# Designing a minibinder against a bacterial TetR-type protein

A histidine sits in the middle of this site, on a target helix with glutamates to one side and a small glycine right next door. The target is a bacterial HTH TetR-type domain-containing protein, and the binder is a 67-residue minibinder of three helices. All structures and binding effects here are model predictions, so don't take them for experimental results.

Target: MDRRQQKTRTAIFSAFTSLLAEKSYSKITVQEIIDAANVGRTTFYAHFETKDDLLKELCEELFGHIIGSAMDCTHTHGLYSDGSAPESVFCHLLQHLQENDKNIIALLSCESSEMFLRFFKDSLNELVRSQFINQNRKANTDIPEDFLINHISGSFVEMALWWIKGHRKQTPEDLDRYFRAVIEPII

Starting binder: SRRERREVIQRIQQLLGRIARLAFGSGGRYYRRIFALMRAMAKATDEQLEELEAIARELLREVEEEQ

The predicted pose of the binder on its target:
Amino acid sequence: MDRRQQKTRTAIFSAFTSLLAEKSYSKITVQEIIDAANVGRTTFYAHFETKDDLLKELCEELFGHIIGSAMDCTHTHGLYSDGSAPESVFCHLLQHLQENDKNIIALLSCESSEMFLRFFKDSLNELVRSQFINQNRKANTDIPEDFLINHISGSFVEMALWWIKGHRKQTPEDLDRYFRAVIEPII
Amino acid sequence: SRRERREVIQRIQQLLGRIARLAFGSGGRYYRRIFALMRAMAKATDEQLEELEAIARELLREVEEEQ
Repeated sequence: MDRRQQKTRTAIFSAFTSLLAEKSYSKITVQEIIDAANVGRTTFYAHFETKDDLLKELCEELFGHIIGSAMDCTHTHGLYSDGSAPESVFCHLLQHLQENDKNIIALLSCESSEMFLRFFKDSLNELVRSQFINQNRKANTDIPEDFLINHISGSFVEMALWWIKGHRKQTPEDLDRYFRAVIEPII
Repeated sequence: SRRERREVIQRIQQLLGRIARLAFGSGGRYYRRIFALMRAMAKATDEQLEELEAIARELLREVEEEQ
């Protein structure tokens, strides 16, 4: 993708994110998006077939960034402390959510938050699945893997919402410890 | 061996993390490809993992060239 196309798509993403913070997804029109992004209708449709395609790609970028960045070993805190347990991917994810002053917290709290939570959970399913392929599981092997992945991801989403509603008072490290204590017995 | 398989998976995950960090704000379809690679790893044979690592390295080069 060339640089001009990237700038156009980024402008559309920014405009759409701003509109999503203001009103429900179902009430946002393509006309409002192209006006806010300062692009033409033909240009919009060259990049996105529908508003739903735009939503899907925006969510992939926002949640893919957080999920993918949590897998990056260069973000570890373990370099400062010998006495702590190694930080999990979940701890890194919570650190990004705490430090992220972008629109992701706003989208998870906005009027249309249920659809963003669905995308967040779907992205977490992939992250959790990737962690199972790296770990020796010792818990109850009677439970199907897909059941456990779905349960762990849903539990994480509910914890994140509880934390955001509670004004993020707990540290990511404490939340990771709490989450691990609840989840480890079943994996 | 299981150790060697785990090491290949970890390398791919590190590559994906770097791609995700570098690609933010590009407006490209890098995140769709990241998720596709994550899904493919879950079903991959050892031979397929080597192919997936090569694909991830090429994707990283692609993202770096756009910087």

That histidine is the target's H65. Swaps are always in the binder, and the residues they touch are the target's. Each mutant is built on, and compared with, the best design so far, which I'll call the incumbent.

## The middle of helix 1

Q13R replaces a glutamine that rests on the target's M71 and hydrogen-bonds to N134 and the backbone of S130. Once it is introduced, the predicted interaction weakens sharply. The mutant has no reliable pose to inspect, but a long, charged arginine plausibly fits badly where a neutral amide did.

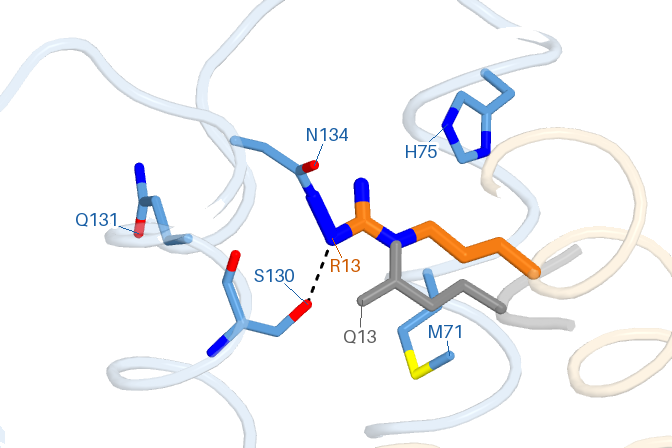
Q13R near target M71, S130 and N134, with the old side chain gray, the new one orange and target residues blue. Here and below, any dashes link polar atoms that lie close in one sampled model; only those that persist from model to model count as bonds in the text.

Q13R+F24W pairs that swap with a larger ring at binder F24, which lies against the target's E61 and H65. The modelled interaction loses a great deal of strength against the incumbent, again without a dependable pose. Q13R does that alone, so we learn little about tryptophan.

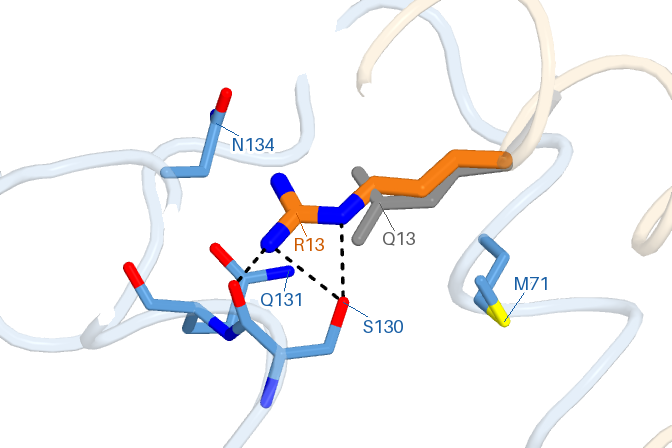
Q13R from the double mutant, with target M71, S130, Q131 and N134.

## The binder's tail and connecting loop

E66A removes a helix 3 glutamate that hydrogen-bonds to the target's Q6. For this variant, we'd expect stronger binding than the incumbent's, and it is carried forward. The alanine only grazes Q6, so the contacts don't explain the gain. Shedding a charge near an acidic target surface may help.

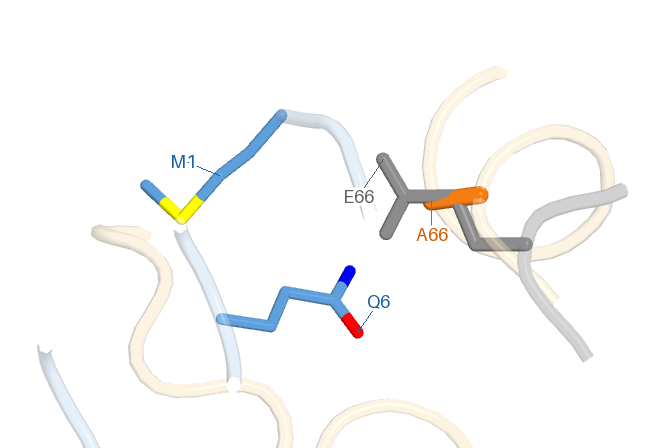
E66A beside target M1 and Q6.

F24Q puts an amide in place of the loop ring that touches the target's E61 and H65. Predicted affinity shows a steep decline from the incumbent. The glutamine keeps H65 but stops packing on E61, and small contact gains elsewhere don't compensate. This spot seems to prefer a broad, nonpolar face.

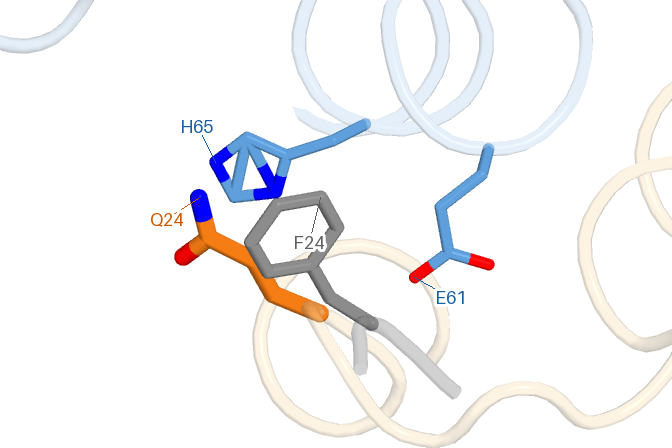
F24Q with target E61 and H65.

G17S+G27K gives side chains to two glycines. Binder G17 brushes the target's G68 and D72, while G27 makes backbone hydrogen bonds to R9 and E61. The result is likely a much poorer binder than the incumbent, and the model cannot place it confidently. Crowding at either position could be responsible, as could lost loop flexibility.

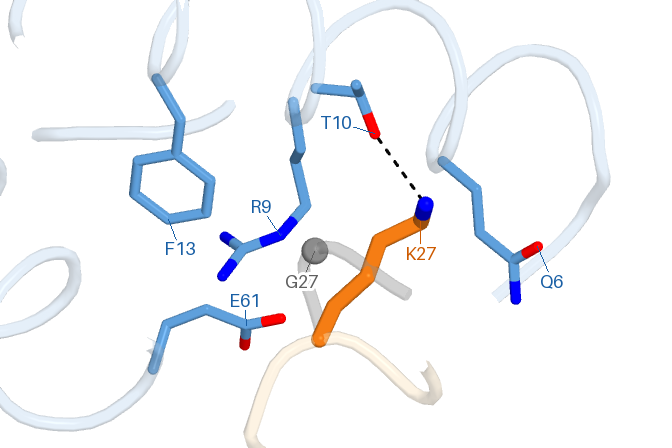
G27K among target Q6, R9, T10, F13 and E61.

S26T adds a methyl group to a loop serine that lightly touches the target's M1, Q6, T10 and E61. With it in place, the computed interaction is essentially unaltered, and the incumbent stays. Threonine makes the same glancing contacts, suggesting there is room to spare.

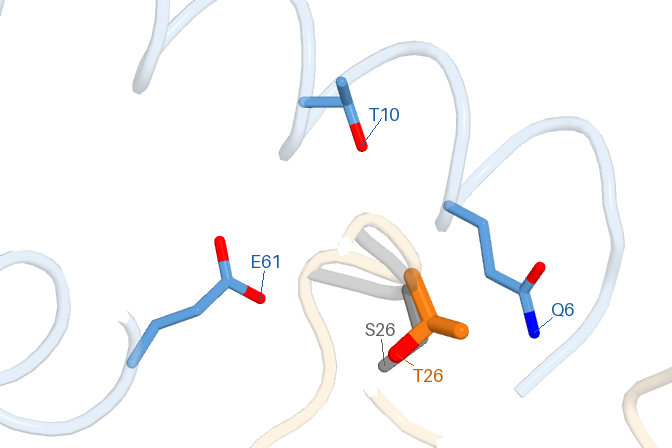
S26T near target Q6, T10 and E61.

## Along helices 1 and 2

I9E changes a helix 1 isoleucine that leans on the target's I133. The predicted interaction falls far below the incumbent's, with no trustworthy pose. A carboxylate against a hydrophobic side chain would be costly, since it gives up water without gaining a partner.

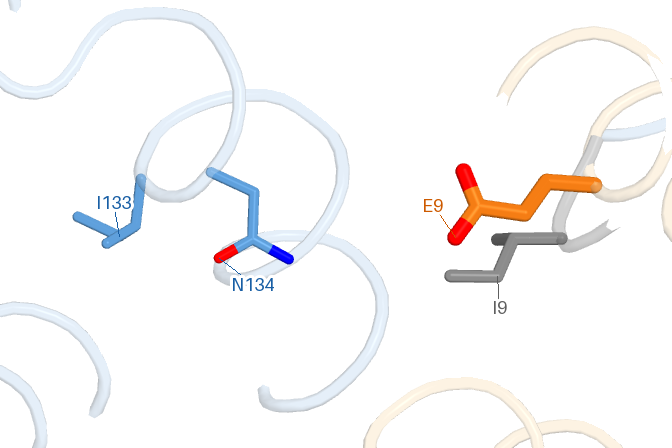
I9E facing target I133 and N134.

S26L+I34M alters that lightly touching loop serine and a helix 2 isoleucine with no steady target contact. We'd expect this mutant to bind more strongly than the incumbent, and both swaps are kept. Binder L26 still only skims the target, while M34 reaches its G64 and G68. Glycines leave a hollow on a helix that a flexible methionine could fill.

The loop also shifts, bringing binder F24 onto target L62 and trading backbone bonds to R9 and T10 for ones to E57 and E61. Binder R29 loses its salt bridge to E57. Neither swap can take sole credit.

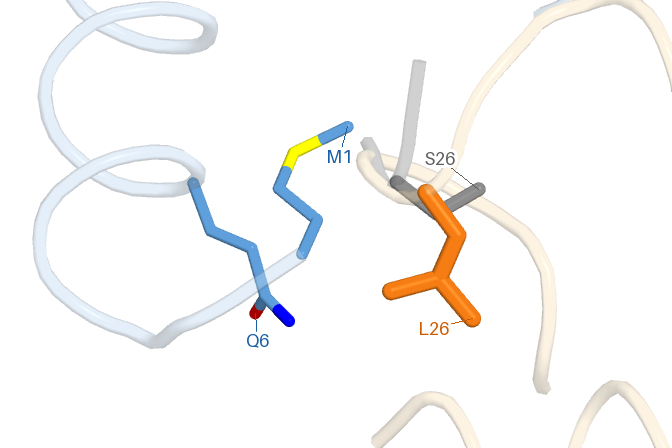
S26L near target M1 and Q6, with the old binder laid onto the new pose.

Y31R+A66N replaces a tyrosine lying across the target's E60, E61, G64 and H65, plus the tail alanine that grazes M1 and Q6. Predicted affinity drops steeply from the incumbent, and no convincing pose emerges. Arginine might seem a natural partner for those glutamates, but it lacks the aromatic ring. I suspect that loss, though A66N isn't ruled out.

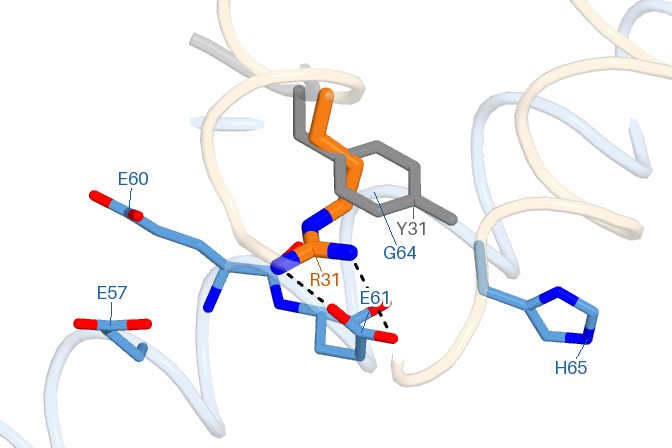
Y31R with target E57, E60, E61, G64 and H65.

F35L shrinks a helix 2 ring that bridges the target's G64 and I67 on one helix and S123 and E126 on another. This is likely a far poorer binder than the incumbent. Leucine holds only E126, and a new salt bridge from binder R39 to E126 doesn't make up the difference. Spanning the groove apparently takes a larger, flatter side chain.

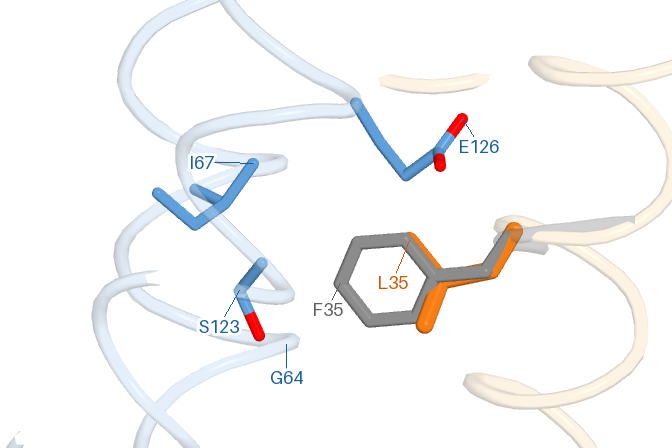
F35L amid target G64, I67, S123 and E126.

A23L+Y31D enlarges an alanine that just meets the target's E61 and changes the tyrosine covering E60, E61, G64 and H65. Once both are introduced, the modelled interaction weakens drastically and the pose becomes uncertain. Aspartate would remove the ring and put negative charge beside the glutamates, although the leucine could also crowd the site.

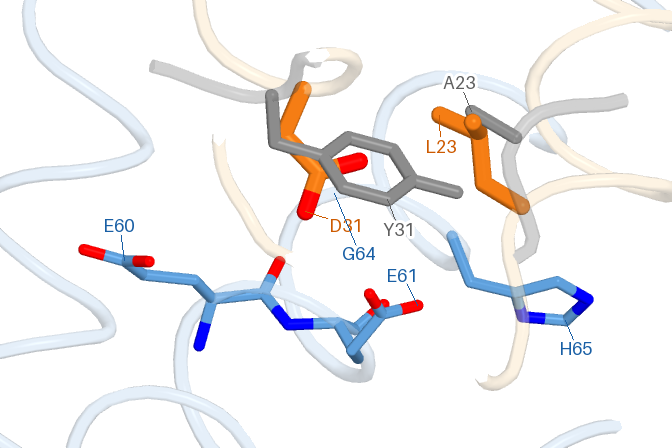
Y31D and A23L, with target E60, E61, G64 and H65.

## The turn around the target's H65

R21Q+G28P changes an arginine salt-bridged to the target's D72 and a glycine whose backbone bonds to E57. The predicted interaction gains strength over the incumbent, so both swaps go forward. Binder Q21 hydrogen-bonds to S69, and P28 sits against E57 and E60.

Binder F24 now contacts the target's F13 and makes a backbone bond to Q6, and A20 settles on H65. Some contacts go, including binder I9 on I133 and the R32 salt bridge to E57. Proline often suits the start of a helix and may steady the loop here, but the pair doesn't isolate its effect.

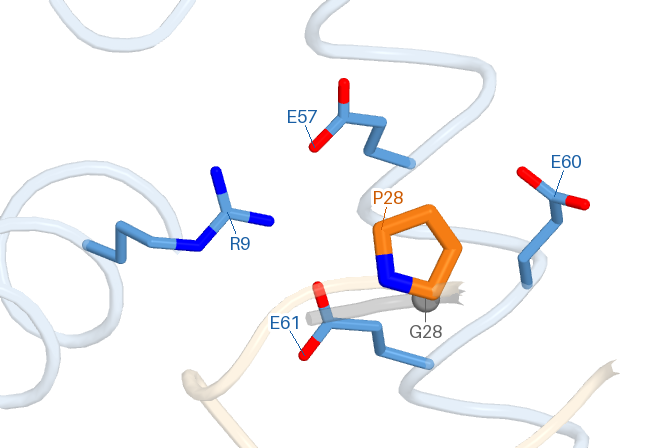
G28P with target R9, E57, E60 and E61.

F24W enlarges a ring now surrounded by the target's T10, F13, E61, L62, H65 and K102. We'd expect binding on par with the incumbent's, and phenylalanine stays. Tryptophan keeps the same partners and the backbone bond to Q6, so the pocket appears to accept a bigger aromatic without rewarding it.

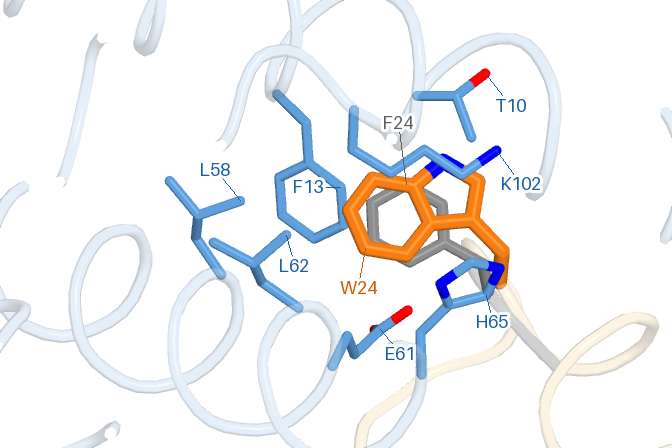
F24W among target T10, F13, E61, L62, H65 and K102.

A20S+G27K changes an alanine that sits on the target's H65 and G68, with a backbone bond to H65, and the glycine whose backbone bonds to E61. Predicted affinity declines sharply from the incumbent. The serine bonds to the backbone of G64 and H65, while the lysine meets M1 and loses the E61 bond. Binder F24 parts from Q6, F13 and L62, suggesting a displaced loop. G27K is common to two badly faring mutants, but neither tests it alone.

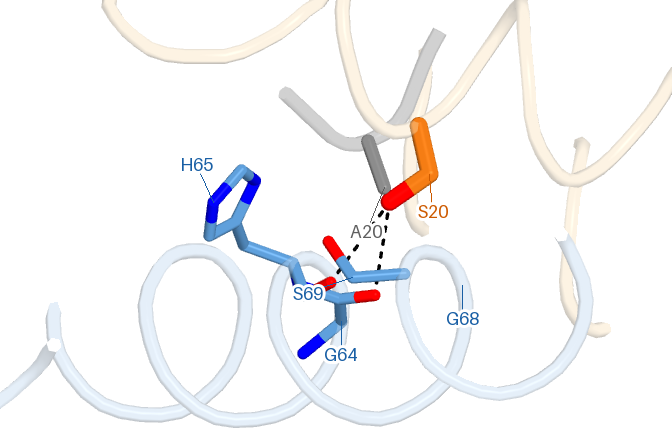
A20S beside target G64, H65, G68 and S69.

F24I puts a branched aliphatic side chain in place of the ring held between the target's T10, F13, E61, L62, H65 and K102. It is likely a poorer binder than the incumbent. Isoleucine retains only H65, and binder G25 loses its backbone bonds to R9 and E61. Taken with glutamine and tryptophan, this suggests that aromatic shape matters beyond simple greasiness.

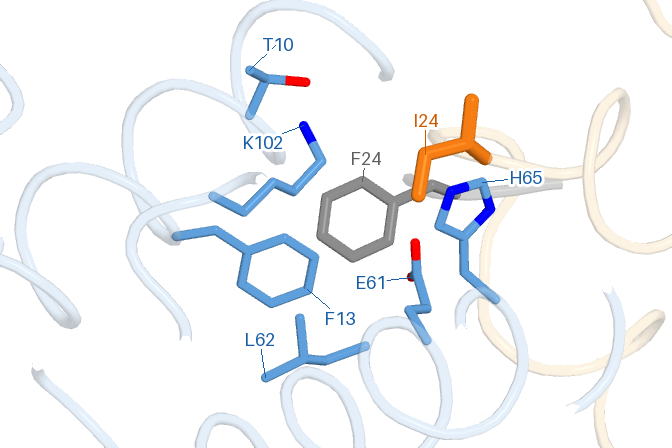
F24I with target T10, F13, E61, L62, H65 and K102.

## The chain ends and helix faces

R2K+A66S changes an arginine that grazes the target's N136 and an alanine that grazes M1 and D2. With both introduced, the predicted interaction holds steady, and the incumbent remains. The lysine has no lasting contact and the serine merely brushes M1, as fits peripheral positions.

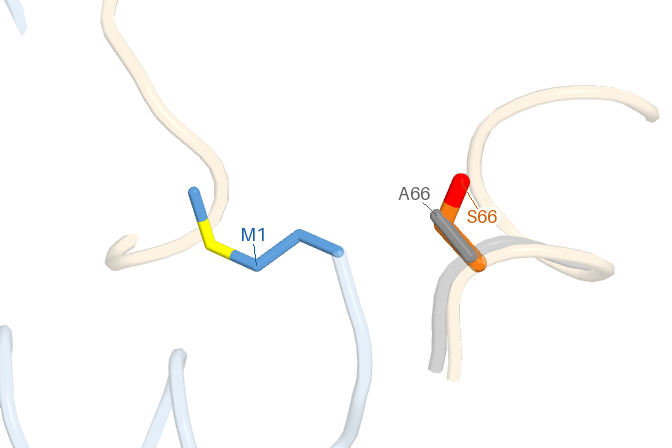
A66S near target M1.

Q21R+F35Y restores arginine where glutamine bonds to the target's S69, and adds a hydroxyl to the ring spanning G64, I67, S123 and E126. The modelled interaction keeps the incumbent's strength, so neither swap is adopted. Binder R21 regains its salt bridge to D72, while Y35 stays on G64 and E126, hydrogen-bonds to S123 and leaves I67. Both may be tolerated, or their effects may cancel.

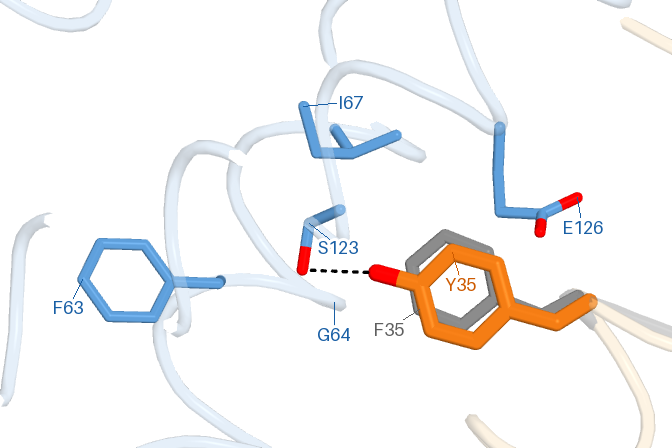
F35Y with target F63, G64, I67, S123 and E126.

## What this target wants

The best design overall carries R21Q+S26L+G28P+I34M+E66A. It has a confidently modelled interface and is predicted to bind far better than the starting binder.

Final binder: SRRERREVIQRIQQLLGRIAQLAFGLGPRYYRRMFALMRAMAKATDEQLEELEAIARELLREVEEAQ

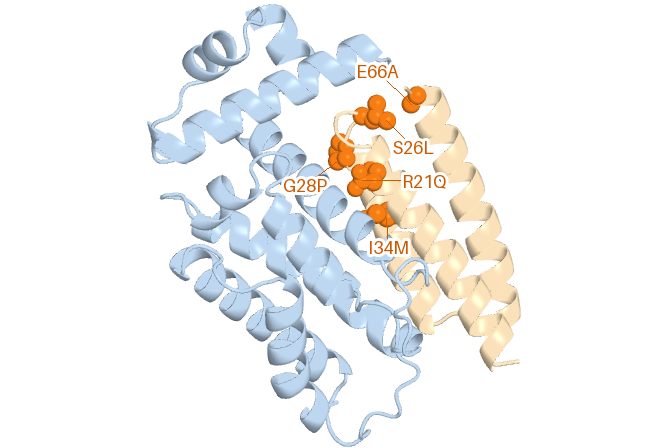
The whole final complex, with the target pale blue, the binder pale orange and side chains that differ from the start as orange spheres.

The predictions favor aromatic rings around the target helix bearing H65. Binder position 24 wants phenylalanine or tryptophan in the pocket beside F13, L62 and H65. Position 35 wants phenylalanine, or possibly tyrosine, across the groove toward S123 and E126. Binder Y31, over E61, G64 and H65, looks worth keeping, though it was only changed alongside other swaps.

Around those rings, the favored binder has a small A20 against the target's H65 and G68, M34 over G64 and G68, and neutral Q13 with M38 on M71. Its loop keeps G25 and G27 for backbone hydrogen bonds, with L26 between them and P28 starting helix 2. Position 66 does well with a small, uncharged residue.

The predictions argue against glutamate at binder position 9, arginine at 13, the nonaromatic replacements tried at 24 and 35 and, less certainly, charge at 27 or 31. Although the target offers plenty of acidic residues, close shape fit appears to count for more than added salt bridges.